# Shaping a minibinder against an IucA/IucC-like protein

A tryptophan projects from a helix at the target's binding site, with tyrosines and a methionine nearby and charged residues farther out. The target is an aerobactin siderophore biosynthesis IucA/IucC-like C-terminal domain-containing protein from Paenisporosarcina, and its partner is a 64-residue minibinder. All structures and binding effects here are computed, not measured.

Target sequence: MKDSLKQLSVFVDDDRQTVMTLGEAHTAHGINRILQTVRDITDAPTDAVAASVFFRRIGFLLAAQFNTIAVHKQVFAGPLNHIGIIQDDYTIKFTVPSEGYIKVQDEEQALRFILDTYGHPLVEFFSQHAKIPKLILWENIWGYVIWVYSQLIQDDITAASTNLEFLLLESTWKPQMRRSPFKQFLQNQSALDAMKDYKRVTCCLLKEMPNTNRCSYCPHAD

Starting binder: MINAEKVRKLVEEFKSLKTKKEIARFLDKNALQIMFIVQFEDELADADDEDKKELQEMYNSFLS

The two are predicted to dock like this:
Amino acid sequence: MKDSLKQLSVFVDDDRQTVMTLGEAHTAHGINRILQTVRDITDAPTDAVAASVFFRRIGFLLAAQFNTIAVHKQVFAGPLNHIGIIQDDYTIKFTVPSEGYIKVQDEEQALRFILDTYGHPLVEFFSQHAKIPKLILWENIWGYVIWVYSQLIQDDITAASTNLEFLLLESTWKPQMRRSPFKQFLQNQSALDAMKDYKRVTCCLLKEMPNTNRCSYCPHAD
Amino acid sequence: MINAEKVRKLVEEFKSLKTKKEIARFLDKNALQIMFIVQFEDELADADDEDKKELQEMYNSFLS
């Protein structure tokens, strides 16, 4: 399990000094500090661009949780305050305590727990504070989620298709959202086809970074 | 669509970078594309094996 988490830049019981926890970042004071940290290391010109960049890293964290549910039948069930944020040179990484992992008894409940505890609270808070659409943040997460499920489906991991289908249901996202954003991003493709010809529905704002072209998946790229 | 020409261009862009900050930005920008190339290499059988290997090393470095 630790090796699969490292492949998604999630470290278990890492002893490096943290900038803060995700719980602290989920406060009026902490969000300003973490967005400034991201602007400093990436040269993001606005809080909206910084939040977009930050959620590329949050996307790894959430995709790692979906991976451990499908492969290991384990989920990190700790509060946001137990997830440490590490600045490592010009990037952001996460550490989680091993004590927070529990055995999954009900995969649907575990998937809902990830959305309700880590997904919606962070997306809604950062979207409102940084003035960036929630759908951009969810699509930054989705890129790594669909990568996880398409590789697991290709490797014949039984739970992967069932778990992905659950995340496409509208009922899974209520009451926080009227529709599944993942269903919208998948566009009725198979998981593998979605990866082969990956193209975003939303603009990730990467074009607003200094000396940076549009991302490879930009909907407005010719 | 990812193809052999795009893989080569990605490797050429990486080799042109000079600073840790430029490299981190490049890897963050292209993480999903690199992850696809590395994981689904049978779908990119016409891409140069040396280019795929270099992308694998970049990906491993980025995530460690």
């Amino acid at each position: 399990m630790k090796d699969s988490l490292k492949q998604l830049s999630v470290f278990v019981d890492d002893d490096r000094q943290t900038v803060m926890t995700l719980g602290e970042a989920h406060t009026a004071h902490g969000i300003n500090r973490i967005l400034q940290t991201v602007r400093d290391i990436t040269d993001a010109p606005t809080d909206a661009v910084a939040a977009s960049v930050f959620f590329r890293r949050i996307g790894f964290l959430l995709a790692a949780q979906f991976n451990t549910i499908a492969v290991h039948k384990q989920v990190f069930a700790g509060p946001l305050n137990h997830i440490g944020i590490i600045q490592d040179d010009y990037t952001i990484k996460f550490t989680v305590p091993s004590e927070g992992y529990i055995k999954v008894q009900d995969e649907e409940q575990a998937l809902r727990f990830i959305l309700d505890t880590y997904g919606h609270p962070l997306v809604e808070f950062f979207s409102q504070h940084a003035k960036i659409p929630k759908l951009i943040l969810w699509e930054n997460i989705w890129g790594y989620v669909i990568w996880v499920y398409s590789q697991l489906i290709q490797d014949d991991i039984t739970a992967a298709s069932t778990n992905l289908e659950f995340l496409l249901l509208e009922s899974t996202w209520k009451p926080q959202m009227r529709r599944s954003p993942f269903k919208q991003f998948l566009q009725n493709q198979s998981a593998l086809d979605a990866m082969k010809d990956y193209k975003r529905v939303t603009c990730c704002l990467l074009k607003e970074m200094p000396n940076t072209n549009r991302c490879s998946y930009c909907p407005h790229a010719d | 669509m990812i193809n052999a020409e795009k893989v080569r261009k990605l490797v050429e862009e990486f080799k042109s970078l000079k600073t840790k900050k430029e490299i981190a930005r490049f890897l963050d920008k292209n993480a999903l594309q690199i992850m696809f190339i590395v994981q689904f290499e049978d779908e990119l059988a016409d891409a140069d094996d040396e280019d795929k290997k270099e992308l694998q090393e970049m990906y491993n470095s980025f995530l460690s």

Each candidate is built from, and compared with, the baseline: the best design so far. Swaps always alter the binder.

## 1. L32N, F36L

The L32N/F36L candidate is predicted to bind far less tightly than the baseline. On the binder's second helix, Leu32 lies among target Gly143, Tyr144, Trp147, Met195, Tyr198 and Tyr217. Asparagine hydrogen-bonds to Gly143 and Tyr217 but loses the rest, while binder Leu36 loses target Lys196. The new bonds probably cannot repay the lost hydrophobic packing.

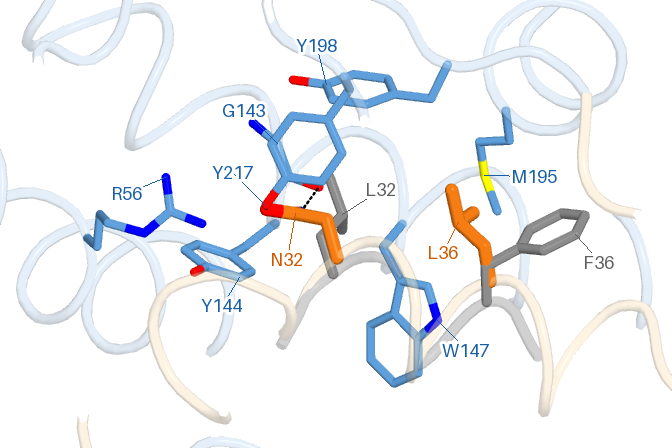
L32N and F36L near target Gly143, Met195 and Tyr217, with old side chains gray, new ones orange and target residues blue. The close-ups each come from a single predicted structure, whose polar contacts are dashed; the discussion ignores those that don't recur across predictions.

## 2. D28P, K29M

D28P with K29M leaves predicted affinity about unchanged. Proline meets target Val53 and Arg56, which aspartate only grazed, and methionine reaches beyond target Leu206 to Met209, Arg214 and Cys215. Proline's cost within a helix may offset this added packing. The baseline stays.

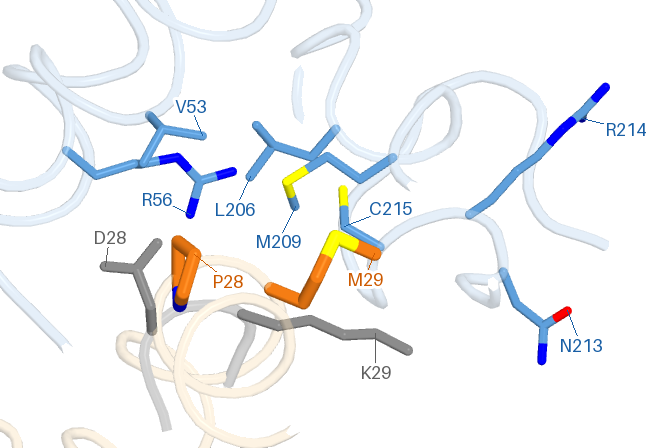
D28P and K29M near target Val53, Arg56, Leu206 and Met209.

## 3. R25I, L32V

The R25I/L32V candidate is expected to associate less readily. Isoleucine trades arginine's hydrogen bonds and salt bridge to target Asp43 for packing against Thr42 and Met209. The shorter valine loses target Trp147 and Met195. Either swap could be responsible.

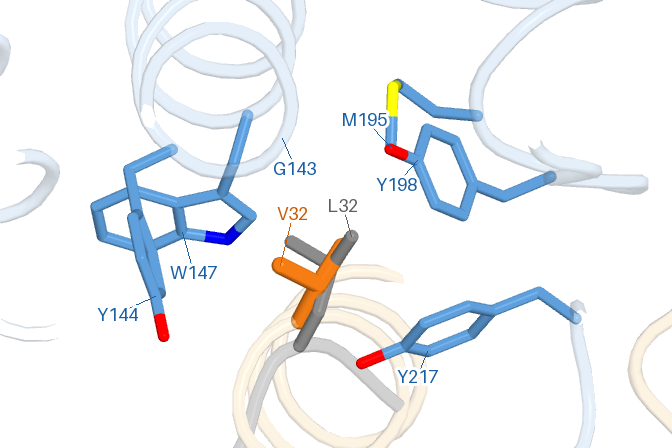
L32V among target Tyr144, Trp147, Met195 and Tyr217.

## 4. A24E, D28E

A24E with D28E is modelled as strongly affinity-lowering. Binder Glu28 gains a salt bridge to target Arg57. However, where alanine simply rested on target Tyr90, binder Glu24 brings negative charge close to target Asp89. Repulsion plausibly contributes.

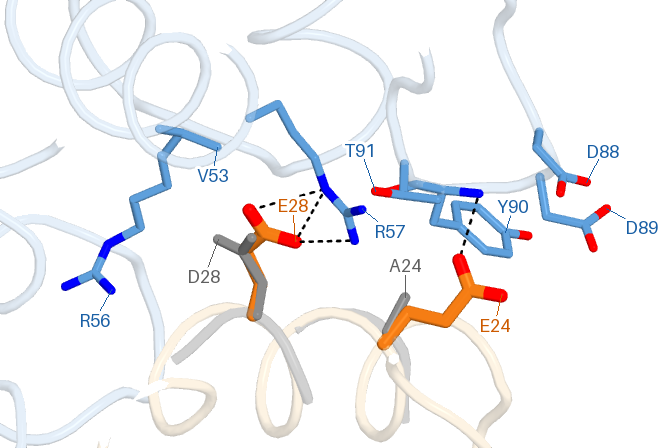
A24E and D28E near target Arg57, Asp89 and Tyr90.

## 5. K21W, Q39L

The K21W/Q39L complex is computed to hold about as tightly as the baseline. Tryptophan replaces lysine's salt bridge to target Asp43 with packing and a hydrogen bond to the target's Ile41 backbone. Leucine touches target Trp147 and Gln151, as glutamine did. The exchanges appear to balance, and neither swap is kept.

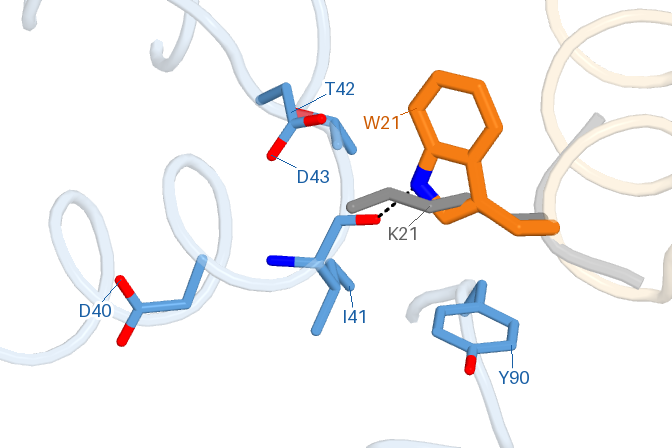
K21W beside target Ile41, Thr42, Asp43 and Tyr90.

## 6. E43K, L63Y, S64E

E43K, L63Y and S64E bring a predicted affinity loss. Reversing the charge of binder Glu43 removes its salt bridge to target Lys196. On the binder's third helix, Tyr63 exchanges target Phe60 for Lys6, while the terminal residue keeps its backbone bond to target Lys93. Both lost contacts may matter.

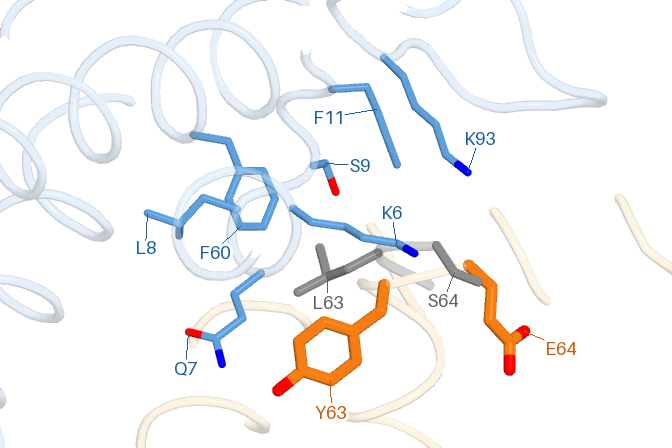
L63Y and S64E near target Lys6, Gln7, Phe60 and Lys93.

## 7. L32P, M35L, F62I

The L32P/M35L/F62I candidate is predicted to bind less tightly. Proline retains only target Tyr198 and Tyr217 and, lacking an amide hydrogen, may disturb the helix. Binder Leu35 loses target Phe60, which binder Ile62 picks up. Proline is the natural suspect, though its effect is not isolated.

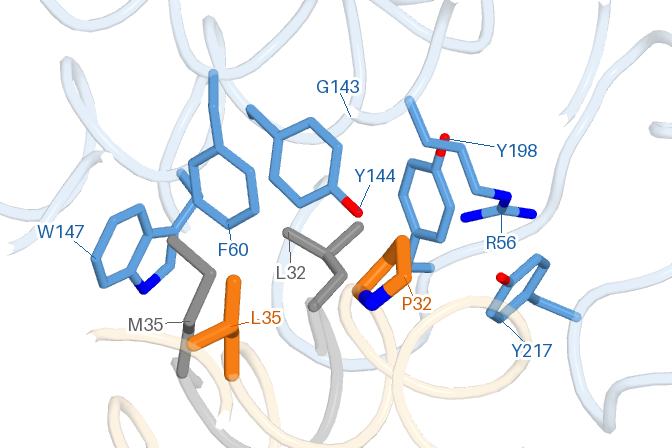
L32P and M35L near target Phe60, Trp147, Tyr198 and Tyr217.

## 8. R25I, M35L, Q39F

Combining R25I, M35L and Q39F improves predicted affinity. Where glutamine touched target Trp147 and Gln151, phenylalanine spans Ser150, Gln151, Gln154, Leu192 and Met195. Binder Leu35 preserves methionine's packing against target Phe60, Tyr144 and Trp147, while binder Ile25 rests on target Thr42. Broader nonpolar burial may outweigh arginine's lost polar bonds, although no swap can be credited alone. All three enter the baseline.

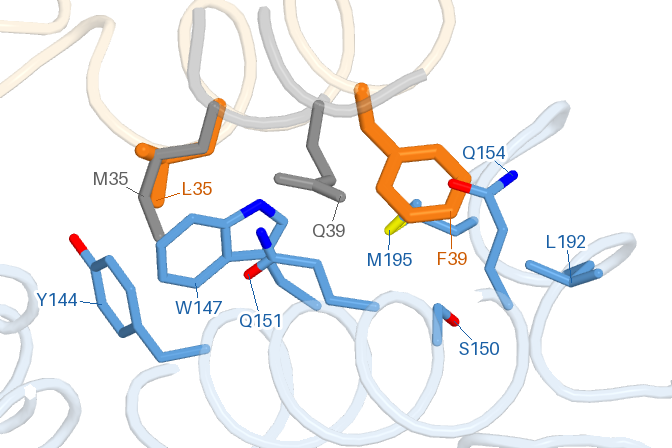
Q39F and M35L near target Trp147, Gln151, Leu192 and Met195.

## 9. K20M, I25Q, L35W

The K20M/I25Q/L35W candidate is expected to associate far less readily. No reliable bound arrangement emerges, so new contacts cannot explain the result. Baseline Leu35 sits against target Phe60, Tyr144 and Trp147, where tryptophan might be too bulky.

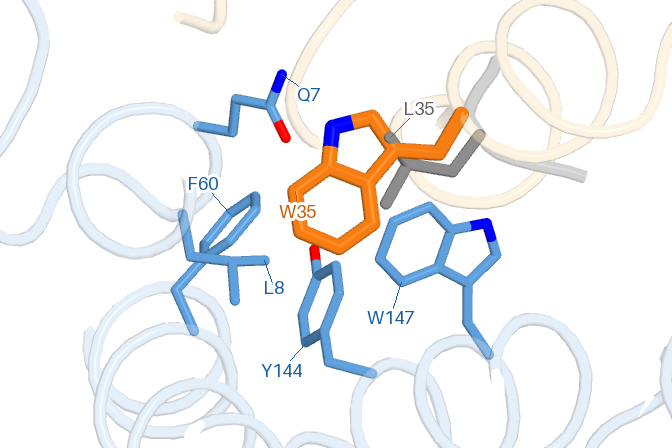
L35W with target Phe60, Tyr144 and Trp147.

## 10. F40L, Y59F

F40L with Y59F is modelled as affinity-lowering. Leucine keeps phenylalanine's partners, target Met195 and Lys196, but offers less surface. Without its hydroxyl, binder residue 59 no longer settles against target Trp147. Reduced packing at either position could explain the decline.

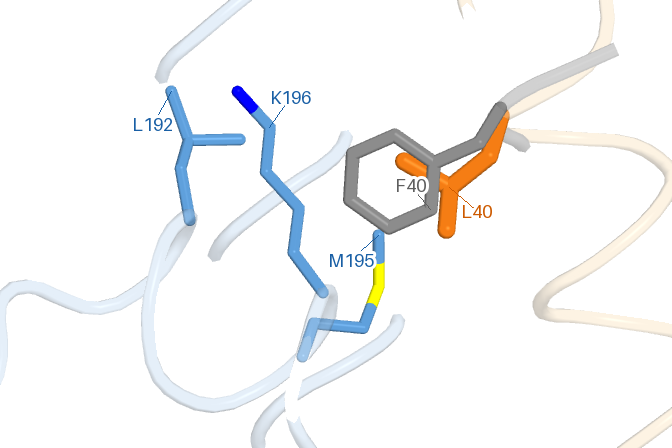
F40L beside target Leu192, Met195 and Lys196.

## 11. I25Y, F36W

The I25Y/F36W complex is computed to hold less tightly. Tyrosine leaves target Thr42 for Met209 and a hydrogen bond to Thr212. Tryptophan keeps target Trp147 and Met195 but exchanges Tyr198 and Tyr217 for Lys196, suggesting that the larger ring fits poorly beside the tyrosines.

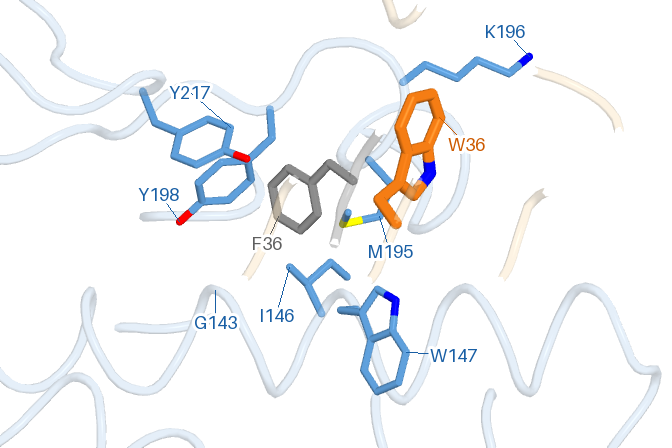
F36W among target Trp147, Met195, Lys196 and Tyr198.

## 12. K20S, L35V, F36R

K20S, L35V and F36R bring a large predicted affinity loss. The binder cannot be placed with confidence, so any explanation is tentative. Arginine would put charge into phenylalanine's largely aromatic surroundings, and valine would shorten the reach toward target Phe60.

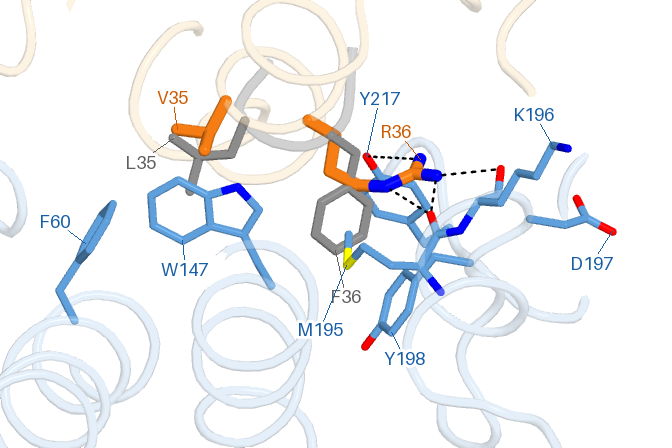
F36R and L35V with target Phe60, Trp147, Met195 and Tyr198.

## 13. Q33L, F39S, S64I

The Q33L/F39S/S64I candidate is predicted to bind less tightly. Serine hydrogen-bonds to target Trp147 and Gln151 but gives up phenylalanine's broad packing. Leucine loses glutamine's hydrogen bond to target Ser216, while the terminal backbone bond persists. The result is consistent with a useful ring at binder position 39, without proving it.

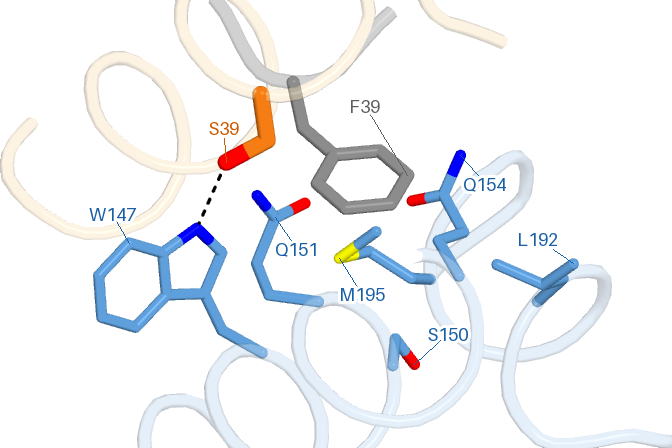
F39S near target Trp147, Gln151 and Leu192.

## 14. K29A, L32V, L63N

Combining K29A, L32V and L63N weakens predicted affinity. Alanine loses lysine's packing against target Leu206, valine reaches target Met195, Tyr198 and Tyr217, and asparagine replaces packing with hydrogen bonds to target Gln7 and Ser9. The whole binder shifts, making the cause hard to assign.

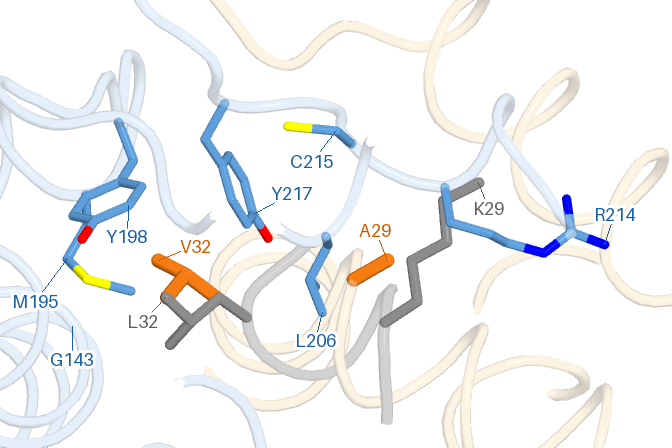
L32V and K29A near target Tyr198, Leu206 and Tyr217.

## 15. L32V, F62I

The L32V/F62I candidate is expected to associate more readily. Baseline Leu32 touches only target Gly143 and Tyr144, and valine adds Tyr198 and Tyr217. Isoleucine keeps phenylalanine's contact with target Phe60, and binder Phe36 gains target Ile146, suggesting that the second helix seats more snugly. Both swaps appeared in unsuccessful candidates, so their companions seem to matter. Both now enter the baseline.

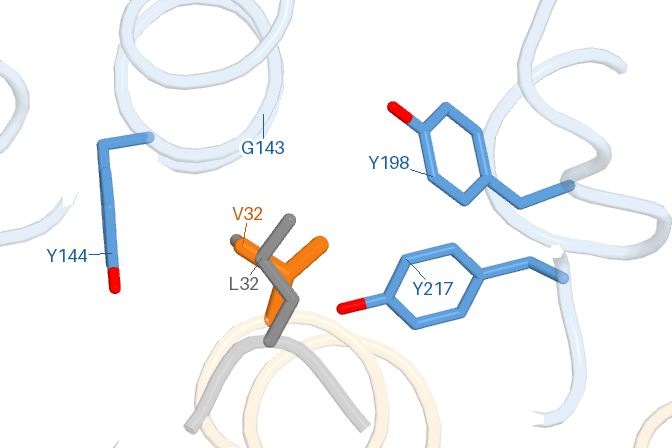
L32V among target Gly143, Tyr144, Tyr198 and Tyr217.

## 16. K6L, D28E

K6L with D28E is modelled as strongly affinity-lowering. Position 6, on the binder's first helix, has no stable target contact before or after, and glutamate preserves aspartate's salt bridge to target Arg57. Binder Phe36 loses target Gly143 and Ile146, but the contacts do not readily explain so large a drop.

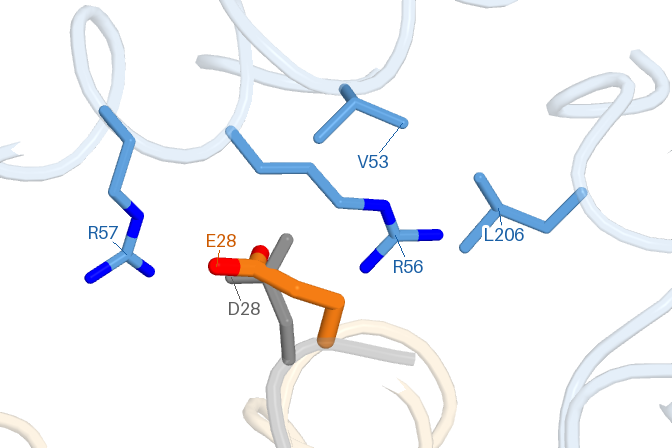
D28E near target Val53, Arg56 and Arg57.

## 17. K21Q, K29Q

The K21Q/K29Q complex is computed to hold less tightly. Binder Gln21 makes a hydrogen bond to target Asp43 in place of a salt bridge, while binder Gln29 keeps lysine's partners and adds target Cys215 and Ser216. The lost positive charge may outweigh these additions.

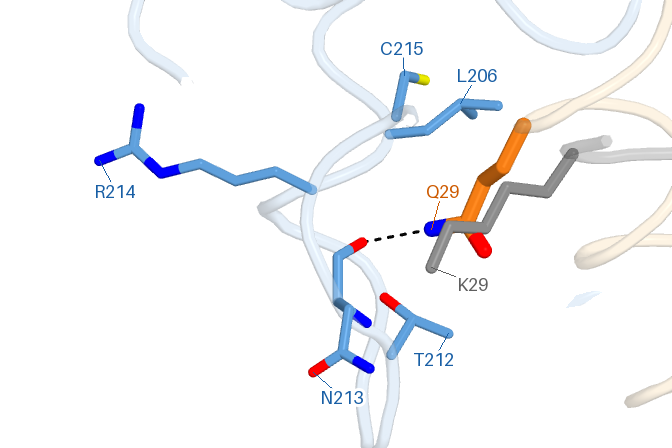
K29Q beside target Leu206, Asn213 and Cys215.

## 18. K20H, V32F, Q33H

K20H, V32F and Q33H bring a large predicted affinity loss. Binder His20 gains hydrogen bonds to target Asp89 and Tyr90, but binder His33 loses the bond to target Ser216. Phenylalanine leaves target Tyr144 and reaches Ile146 and Met195. Its bulk may crowd the site, though the contacts alone do not show this.

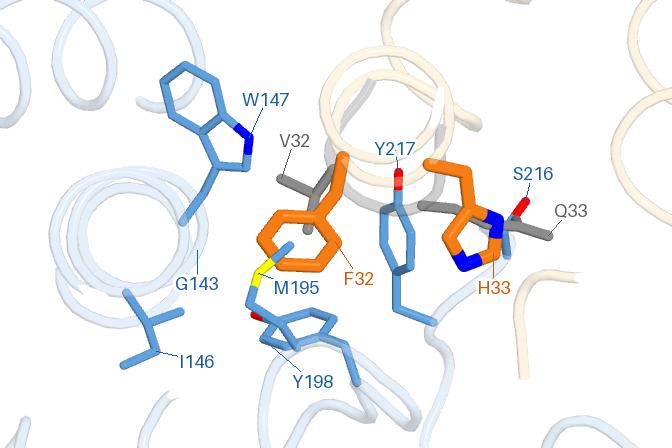
V32F and Q33H near target Gly143, Ile146, Ser216 and Tyr217.

## The resulting design

Candidate 15 is the overall best: MINAEKVRKLVEEFKSLKTKKEIAIFLDKNAVQILFIVFFEDELADADDEDKKELQEMYNSILS

It carries R25I, L32V, M35L, Q39F and F62I. Its interface is modelled confidently, and it is predicted to bind far better than the starting binder.

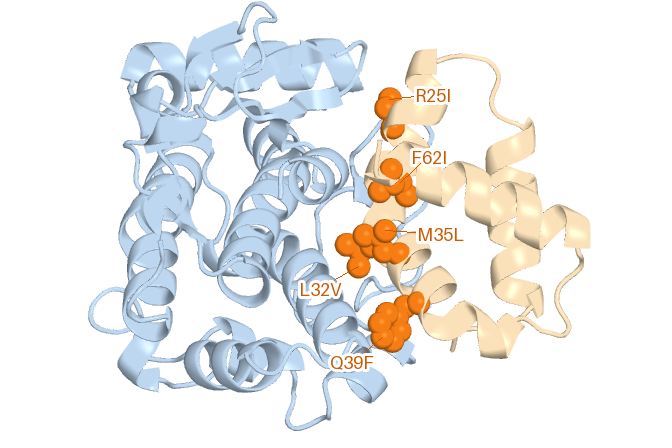
The final complex, with the target pale blue, the binder pale orange and the swapped side chains as orange spheres.

## What this target wants

The predictions favor a hydrophobic face on the binder's second helix. Compact Val32 sits against target Gly143 and the surrounding tyrosines, binder Leu35 and Phe36 meet target Trp147, and binder Phe39 and Phe40 cover target Leu192 and Met195. From the binder's third helix, Tyr59, Ile62 and Leu63 extend this packing across target Trp147 and Phe60.

Around that face, the favored design pairs binder Lys21, Asp28 and Glu43 with target Asp43, Arg57 and Lys196, respectively, and hydrogen-bonds binder Gln33 to target Ser216.

Because the swaps come in groups, individual preferences remain inferences. The predictions argue against asparagine, proline or phenylalanine at binder position 32, tryptophan at 35 or 36, arginine at 36, serine at 39, and glutamate at 24 or 28. They favor well-fitted nonpolar side chains over extra bulk or hydrogen bonds gained at the cost of packing.